# Tuning a nanobody against an SCP2 domain protein

The target is an SCP2 sterol-binding domain-containing protein from Pseudomonadota.

Target sequence: MSPRELLHQLPSVFNKVAAGPLRCTIQFIASESAYVTVADGTCTVCDGTAPDADLVVTLSDKYLVELLKGKLNPAIGLMLRKLKAEGNLDLGMSLTSLFDFSKL

Starting nanobody, numbered sequentially along the chain: DVQLVESGGGLVQPGGSLRLSCAASGDTKGIALTGWYRQAPGKQRELVATISRFGETHYADSVKGRFTISRDNAKNTVYLQMNSLRPEDTAVYYCNAIRSRRKRPAEHYWGQGTLVTVSS

This is the structural model for those sequences.
Amino acid sequence: MSPRELLHQLPSVFNKVAAGPLRCTIQFIASESAYVTVADGTCTVCDGTAPDADLVVTLSDKYLVELLKGKLNPAIGLMLRKLKAEGNLDLGMSLTSLFDFSKL
Amino acid sequence: DVQLVESGGGLVQPGGSLRLSCAASGDTKGIALTGWYRQAPGKQRELVATISRFGETHYADSVKGRFTISRDNAKNTVYLQMNSLRPEDTAVYYCNAIRSRRKRPAEHYWGQGTLVTVSS
């Protein structure tokens, strides 16, 4: 399954209780770009570039697949430079709380 | 700018313990993630442990159960408690911190390292 296809499955593993009142946009940049919007207890995914993302994560397709399948922790990815991040890094650290990557 | 200063390294016998400290100074607001790396002679630098601003931790498999990373926010200091030390833990230990930056990629800051030698 491609990284883009995996990203579009994020709503199916979204933890709305963990998200609570959170409102954010997270941009993923790989060979194809998509962004995830969390708002009002819902999660949506759009292809392309968000107008104003709170966090921008750039990584290879390989590492994006690993991240989405729970094989690469976001903090470890950042420390090992397997991903680059810009913006609110606390959102990046929250990804494993917001989404159950074990189910992808 | 962020400056990181490691301390607490030294010579210890196998089975012993050491506590490393990483004191951060300068513009420390926005540090999201701090970690310890080590580099043994002739080997690549490897990640040992990380701690997030909110206390979430991760460890390399080789140190799980023996090392504990912790944070004292009042002192801007991160610690690595190393127990049950083995000769293969001998390395220079480096502190690393990652600071959030609006509209620019986050950057890594490094200390100069502290030597840990585990030897009979």

None of these binders has been made or assayed, so every structure and binding effect here is a prediction.

## CDR1 and CDR3 beside the target's helices

Round 1 tries L33F, and the result is a large predicted loss. In the starting design, the binder's Leu33 in CDR1 nestles against target Ala75, Met79 and Met93. With Phe there, the complex cannot be modelled reliably. Both side chains are hydrophobic, so the likely trouble is shape: a rigid, flat ring may not fit where a branched leucine does.

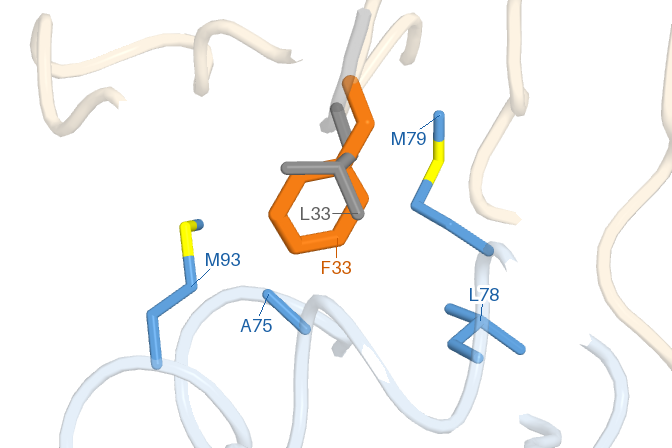
L33F near target Ala75, Leu78, Met79 and Met93, with the old side chain in gray, the new one in orange and target residues in blue. In every panel, a dashed line is a polar contact in that particular model; some don't hold up in repeat predictions, and the text doesn't count them.

Round 2, L33W/S100Y, is expected to reduce affinity sharply. Besides Leu33, it replaces CDR3's Ser100, which hydrogen-bonds to the backbone of target Gly87 and touches Leu89. No dependable binding geometry emerges. Either bulky ring could crowd the interface, and the starting design remains the current lead.

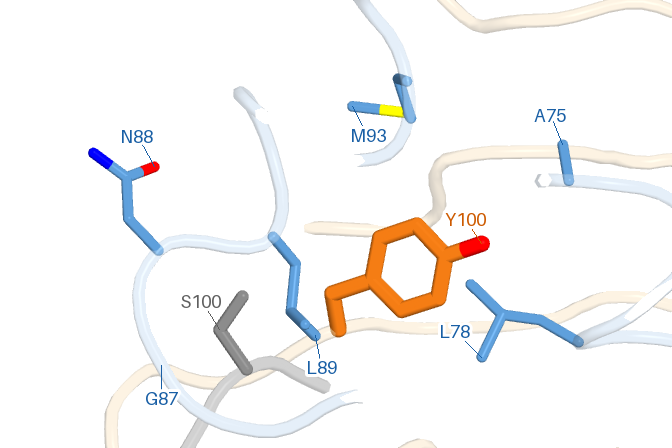
S100Y among target Ala75, Leu78, Gly87, Asn88, Leu89 and Met93.

## CDR2 near Asn73, and the tip of CDR3

H58Y/R101Y/R104S, in round 3, gives a large predicted loss. In CDR2, Tyr58 keeps the histidine's hydrogen bond to target Asn73 and its contact with Ile76, and also reaches Ala75. In CDR3, Tyr101 gives up the backbone hydrogen bond to target Gly87, and Ser104 only grazes Glu86 and Gly87, where Arg104 had a backbone hydrogen bond to Glu86. The binder's Lys103 finds new partners in target Asp52 and the Ala53 backbone. A shifted CDR3 may be the cost, but no single replacement can be blamed.

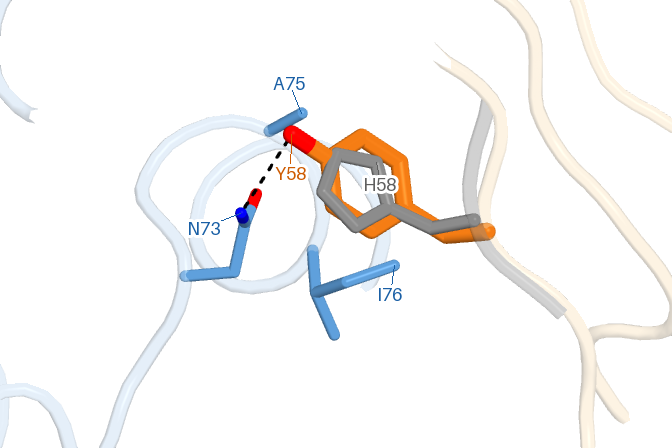
H58Y beside target Asn73, Ala75 and Ile76.

Round 4 brings a predicted gain with H58Q/K103R. Gln58 still rests against target Asn73 and Ile76, though without the hydrogen bond. Arg103 only brushes target Glu86, to which Lys103 had a backbone hydrogen bond. Elsewhere, the binder's Leu33 picks up target Leu78. That might reflect snugger hydrophobic seating, but the contacts do not clearly explain the gain. Both replacements go into the current lead.

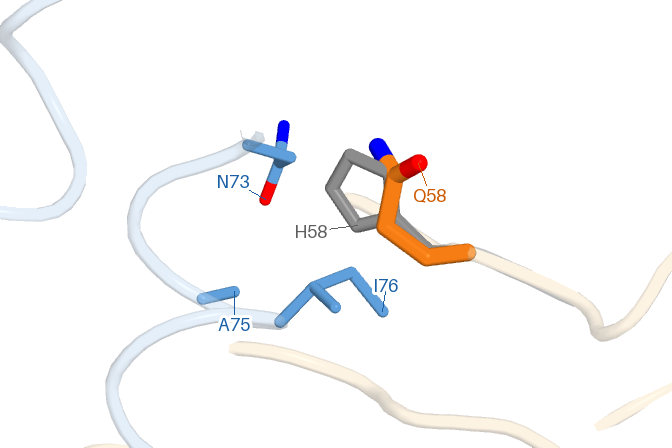
H58Q next to target Asn73, Ala75 and Ile76.

## The surface around Leu78 and Leu89

Round 5 repeats L33F on this new background, where it is again expected to reduce affinity greatly. Leu33 now touches target Ala75, Leu78, Met79 and Met93, while the Phe variant has no trustworthy placement. Seeing this on both backgrounds supports the idea of a site closely fitted to leucine.

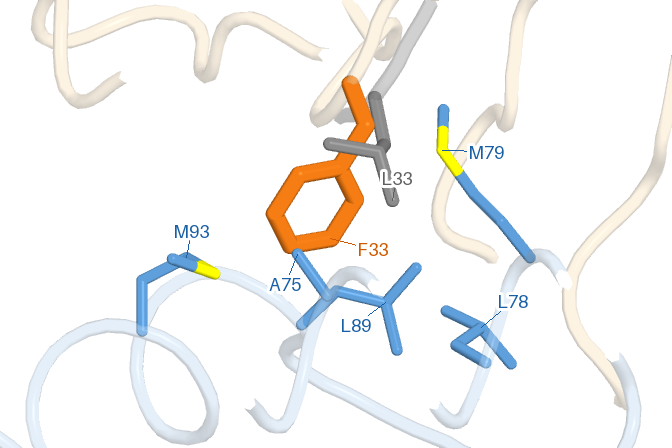
L33F surrounded by target Ala75, Leu78, Met79, Leu89 and Met93.

For S100F in round 6, the predicted loss is large. The binder's Ser100 lies against target Leu89, which might seem to invite a hydrophobic partner, yet Phe leaves the binding mode unresolved. There is probably too little room for a ring between CDR3 and the target.

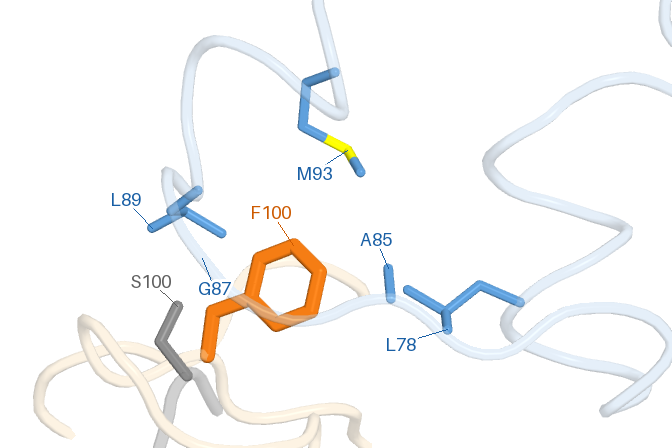
S100F with target Leu78, Ala85, Gly87, Leu89 and Met93.

## The polar rim and the Met93 side

Round 7 combines Q58E/R103Y/H108E and is expected to reduce affinity substantially. Glu58 restores a hydrogen bond to target Asn73, and Tyr103 skims Asp52 and Glu86. At the end of CDR3, Glu108 forms a salt bridge with target Arg81, but gives up the histidine's hydrogen bond to the Leu78 backbone and its contact with Met79. The binder's Arg104 also loses its backbone hydrogen bond to target Glu86, and Ala106 comes away from Leu89. Exposed polar pairs compete with water, so they may not repay a loosened CDR3.

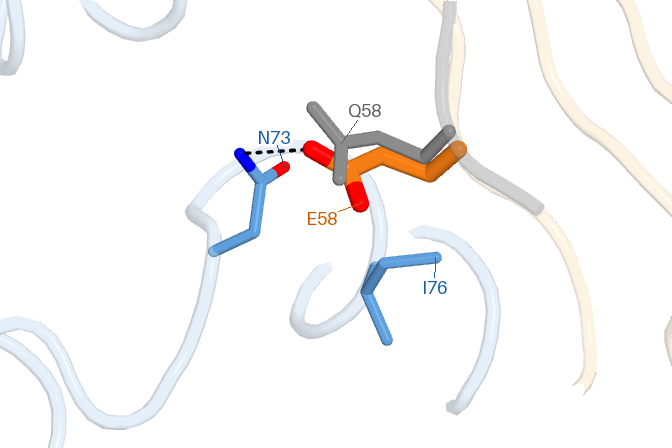
Q58E alongside target Asn73 and Ile76.

With S52R/S100T, round 8 produces another large predicted loss. Ser52 in CDR2 is only just in reach of target Met93, and Ser100 contacts Leu89. The variant cannot be positioned with any certainty. A long, charged arginine may suit the methionine poorly, or threonine's extra methyl may crowd position 100; this pairing cannot separate the two.

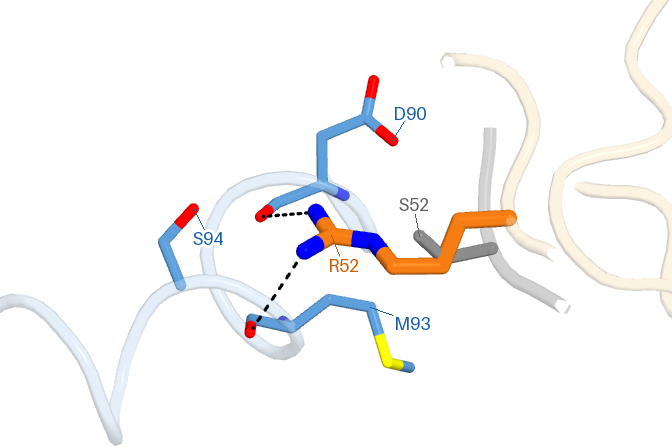
S52R near target Asp90, Met93 and Ser94.

Round 9 makes the single replacement S52P, which is expected to enhance affinity. Pro52 turns the serine's marginal touch into a proper contact with target Met93. Its compact nonpolar ring suits methionine and may also steady CDR2. Further away, the binder's Arg101 regains its backbone hydrogen bond to target Gly87 and Arg103 forms a salt bridge with Asp52, while His108 loses its bond to the Leu78 backbone. Pro52 joins the current lead.

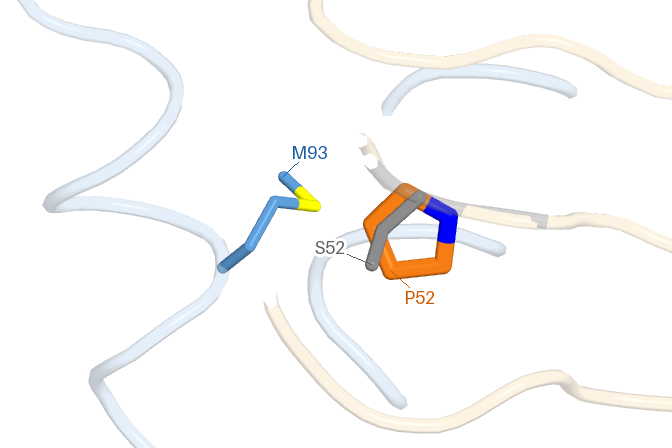
S52P and target Met93.

## Around Met79 and the Ala85–Gly87 stretch

In round 10, L33D/R102K comes out as a large predicted loss. The binder's Arg102 has no lasting target contact and lysine keeps its charge, whereas Asp33 puts a carboxylate where leucine met target Ala75, Leu78, Met79 and Met93. The modelled binding mode is unreliable. Burying that charge is the likelier cause, though it is not tested alone.

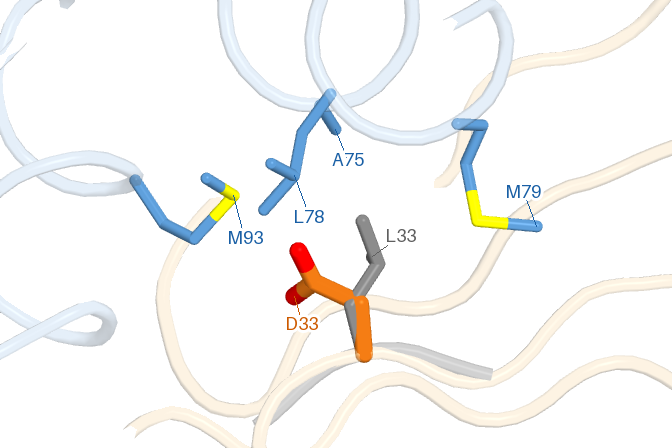
L33D, overlaid on the earlier design's pose, with target Ala75, Leu78, Met79 and Met93.

Round 11 changes CDR3 with I98F/R102P/R104L, for a predicted gain. Phe98 covers target Leu78 and Met79 as isoleucine did, with a broader nonpolar face. Pro102 lightly touches target Gly87, where arginine had no stable partner. Leu104 trades the backbone hydrogen bond to Glu86 for a backbone-to-backbone one with Gly87. The binder's Pro105 settles against target Glu86, and His108 loses its packing against Arg81. Fuller hydrophobic contact or a better-shaped loop could each contribute, so the credit stays shared. All three replacements enter the current lead.

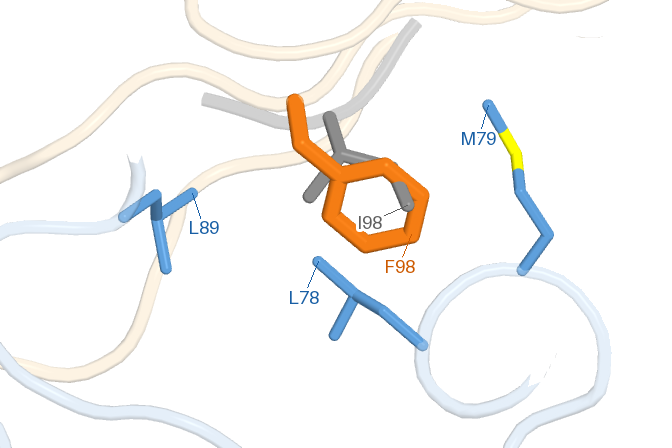
I98F beside target Leu78, Met79 and Leu89.

Round 12's G35L/T50I is expected to reduce affinity severely. The binder's Gly35 in CDR1 sits at the edge of contact with target Met79, and Thr50 in CDR2 rests against it. Enlarging both yields no credible complex, perhaps because it fills space that the methionine needs.

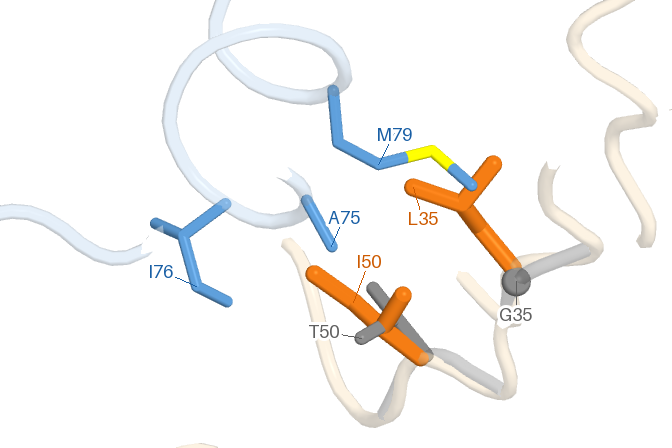
T50I and G35L, superimposed on the earlier design's pose, near target Ala75, Ile76 and Met79.

A large predicted loss also follows G35Y/P52L in round 13. Tyr35 adds a ring where glycine just reached target Met79, and Leu52 replaces the proline against Met93. The binder's placement becomes uncertain. Crowding at Met79 is plausible, as is losing proline's hold on the CDR2 backbone.

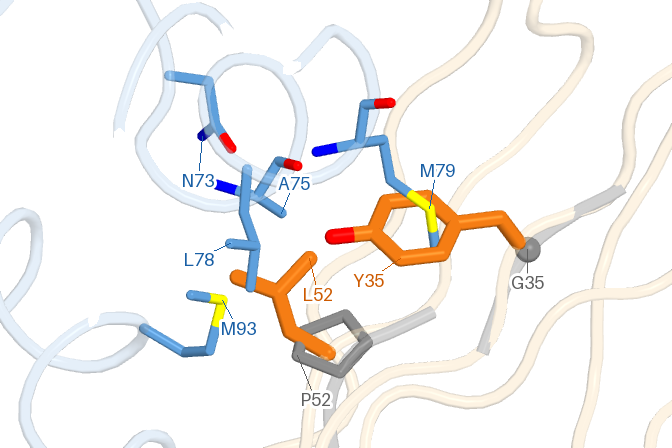
P52L and G35Y, laid over the earlier design's pose, with target Asn73, Ala75, Leu78, Met79 and Met93.

Round 14 tests Q58K/S100H/P102Y, and affinity is expected to fall steeply. In the current lead, Gln58 lies against target Asn73 and Ile76, Ser100 hydrogen-bonds to the Leu89 backbone, and Pro102 grazes Gly87. The variant gives no reliable structure to compare. His100 fits the pattern of larger residues faring badly there, but the other replacements may contribute.

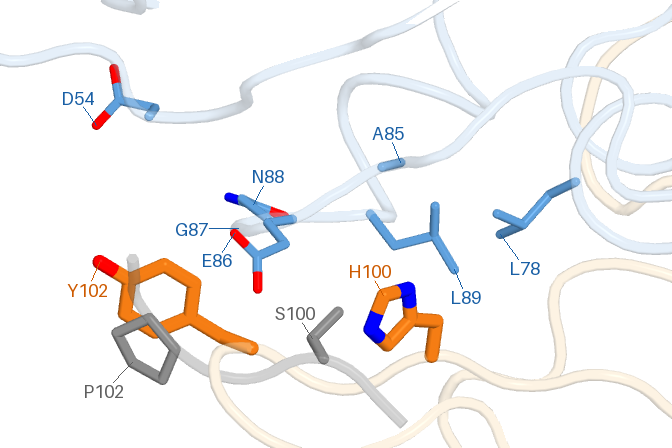
S100H and P102Y near target Asp54, Leu78, Ala85, Glu86, Gly87, Asn88 and Leu89.

L104W, in round 15, leaves predicted affinity essentially unchanged. Trp104 keeps leucine's hydrogen bond to target Gly87, which runs between backbones and so needs no particular side chain. The binder's Ala106 gains contact with target Leu78 and Ala85, while Leu33 loses Leu78 and Pro105 loses Glu86. These shifts may cancel out, and the current lead keeps Leu104.

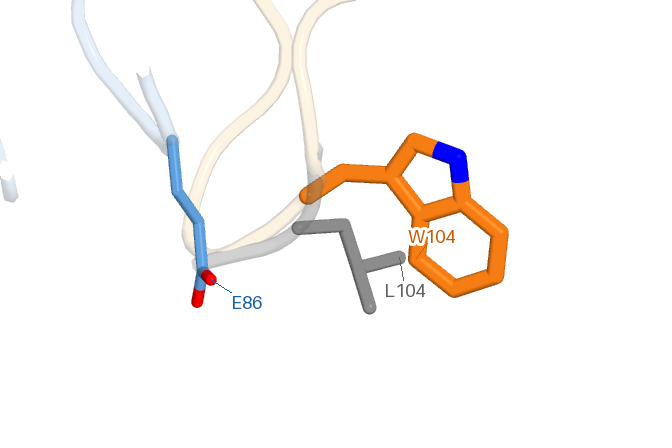
L104W next to target Glu86.

Round 16 tries G35E alone, giving a large predicted loss. Where the binder's glycine made faint contact with target Met79, glutamate brings bulk and charge, and no convincing complex results. Since the variants with nonpolar Leu and aromatic Tyr fare badly too, lack of space is the simplest shared explanation.

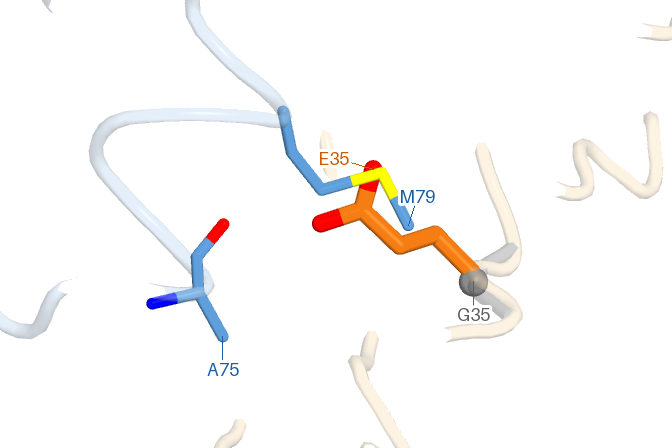
G35E, placed on the earlier design's pose, with target Ala75 and Met79.

In round 17, R101V makes no appreciable difference to predicted affinity. Arg101's backbone hydrogen bond to target Gly87 dwindles to a slight touch with valine. Neither that bond nor the charge appears essential here, which cautions against blaming round 3 on the bond alone. The current lead retains Arg101.

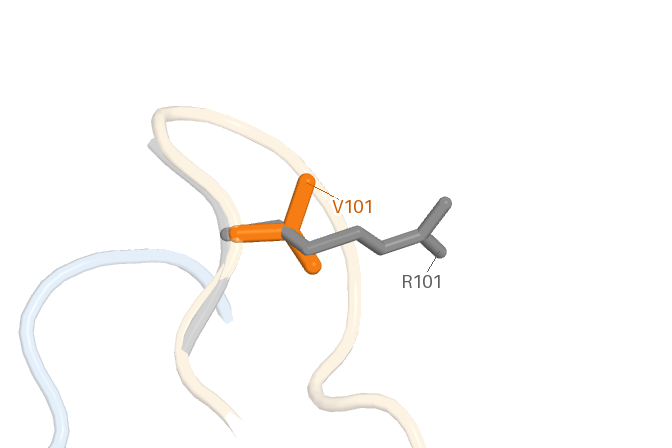
R101V, with no target residue close enough to be drawn.

## The whole interface

The best design is the lead from round 11, carrying S52P/H58Q/I98F/R102P/K103R/R104L. It shows a large predicted gain over the start, and its interface is modelled with confidence.

Final sequence: DVQLVESGGGLVQPGGSLRLSCAASGDTKGIALTGWYRQAPGKQRELVATIPRFGETQYADSVKGRFTISRDNAKNTVYLQMNSLRPEDTAVYYCNAFRSRPRLPAEHYWGQGTLVTVSS

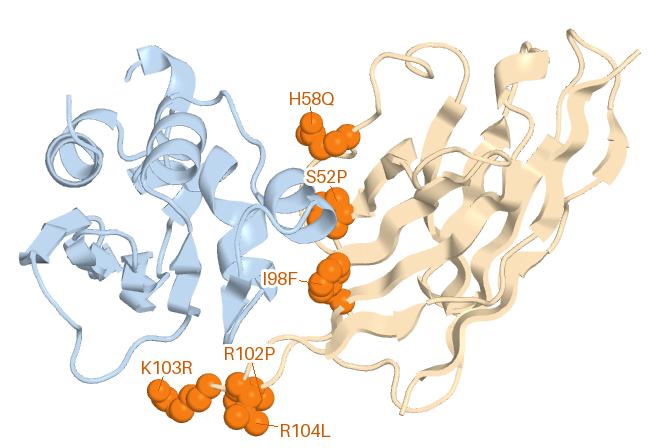
The final complex, with the target in pale blue, the binder in pale orange and side chains that differ from the start as orange spheres.

The predictions favor a close-fitting, largely nonpolar surface over the target's helical Ala75, Leu78, Met79 and Met93. Met79 is central, contacted by the binder's Leu33, Thr50 and Phe98 and by framework Tyr37 and Leu47, with Tyr37 also hydrogen-bonding to its backbone. Keep leucine at binder position 33, glycine at 35 and a small serine at 100, beside target Leu89. Proline at 52, against target Met93, is the only predicted gain traced to a single replacement. Phe98 and Gln58 are favored as parts of combinations.

Along target Ala85 to Gly87, the models favor a CDR3 that pairs through its backbone at binder positions 101, 104 and 106. Side chains matter less at 101 and 104, which tolerate Val and Trp respectively. At the rim, the binder's Arg53 and Arg103 offer positive charge to target Asp90 and Asp52, and His108 hydrogen-bonds to Arg81, though none of these is tested in isolation.

The predictions argue against rings at binder positions 33 and 100, charge in the hydrophobic center, added bulk at 35, and pursuing polar contacts at the rim at the expense of CDR3's fit.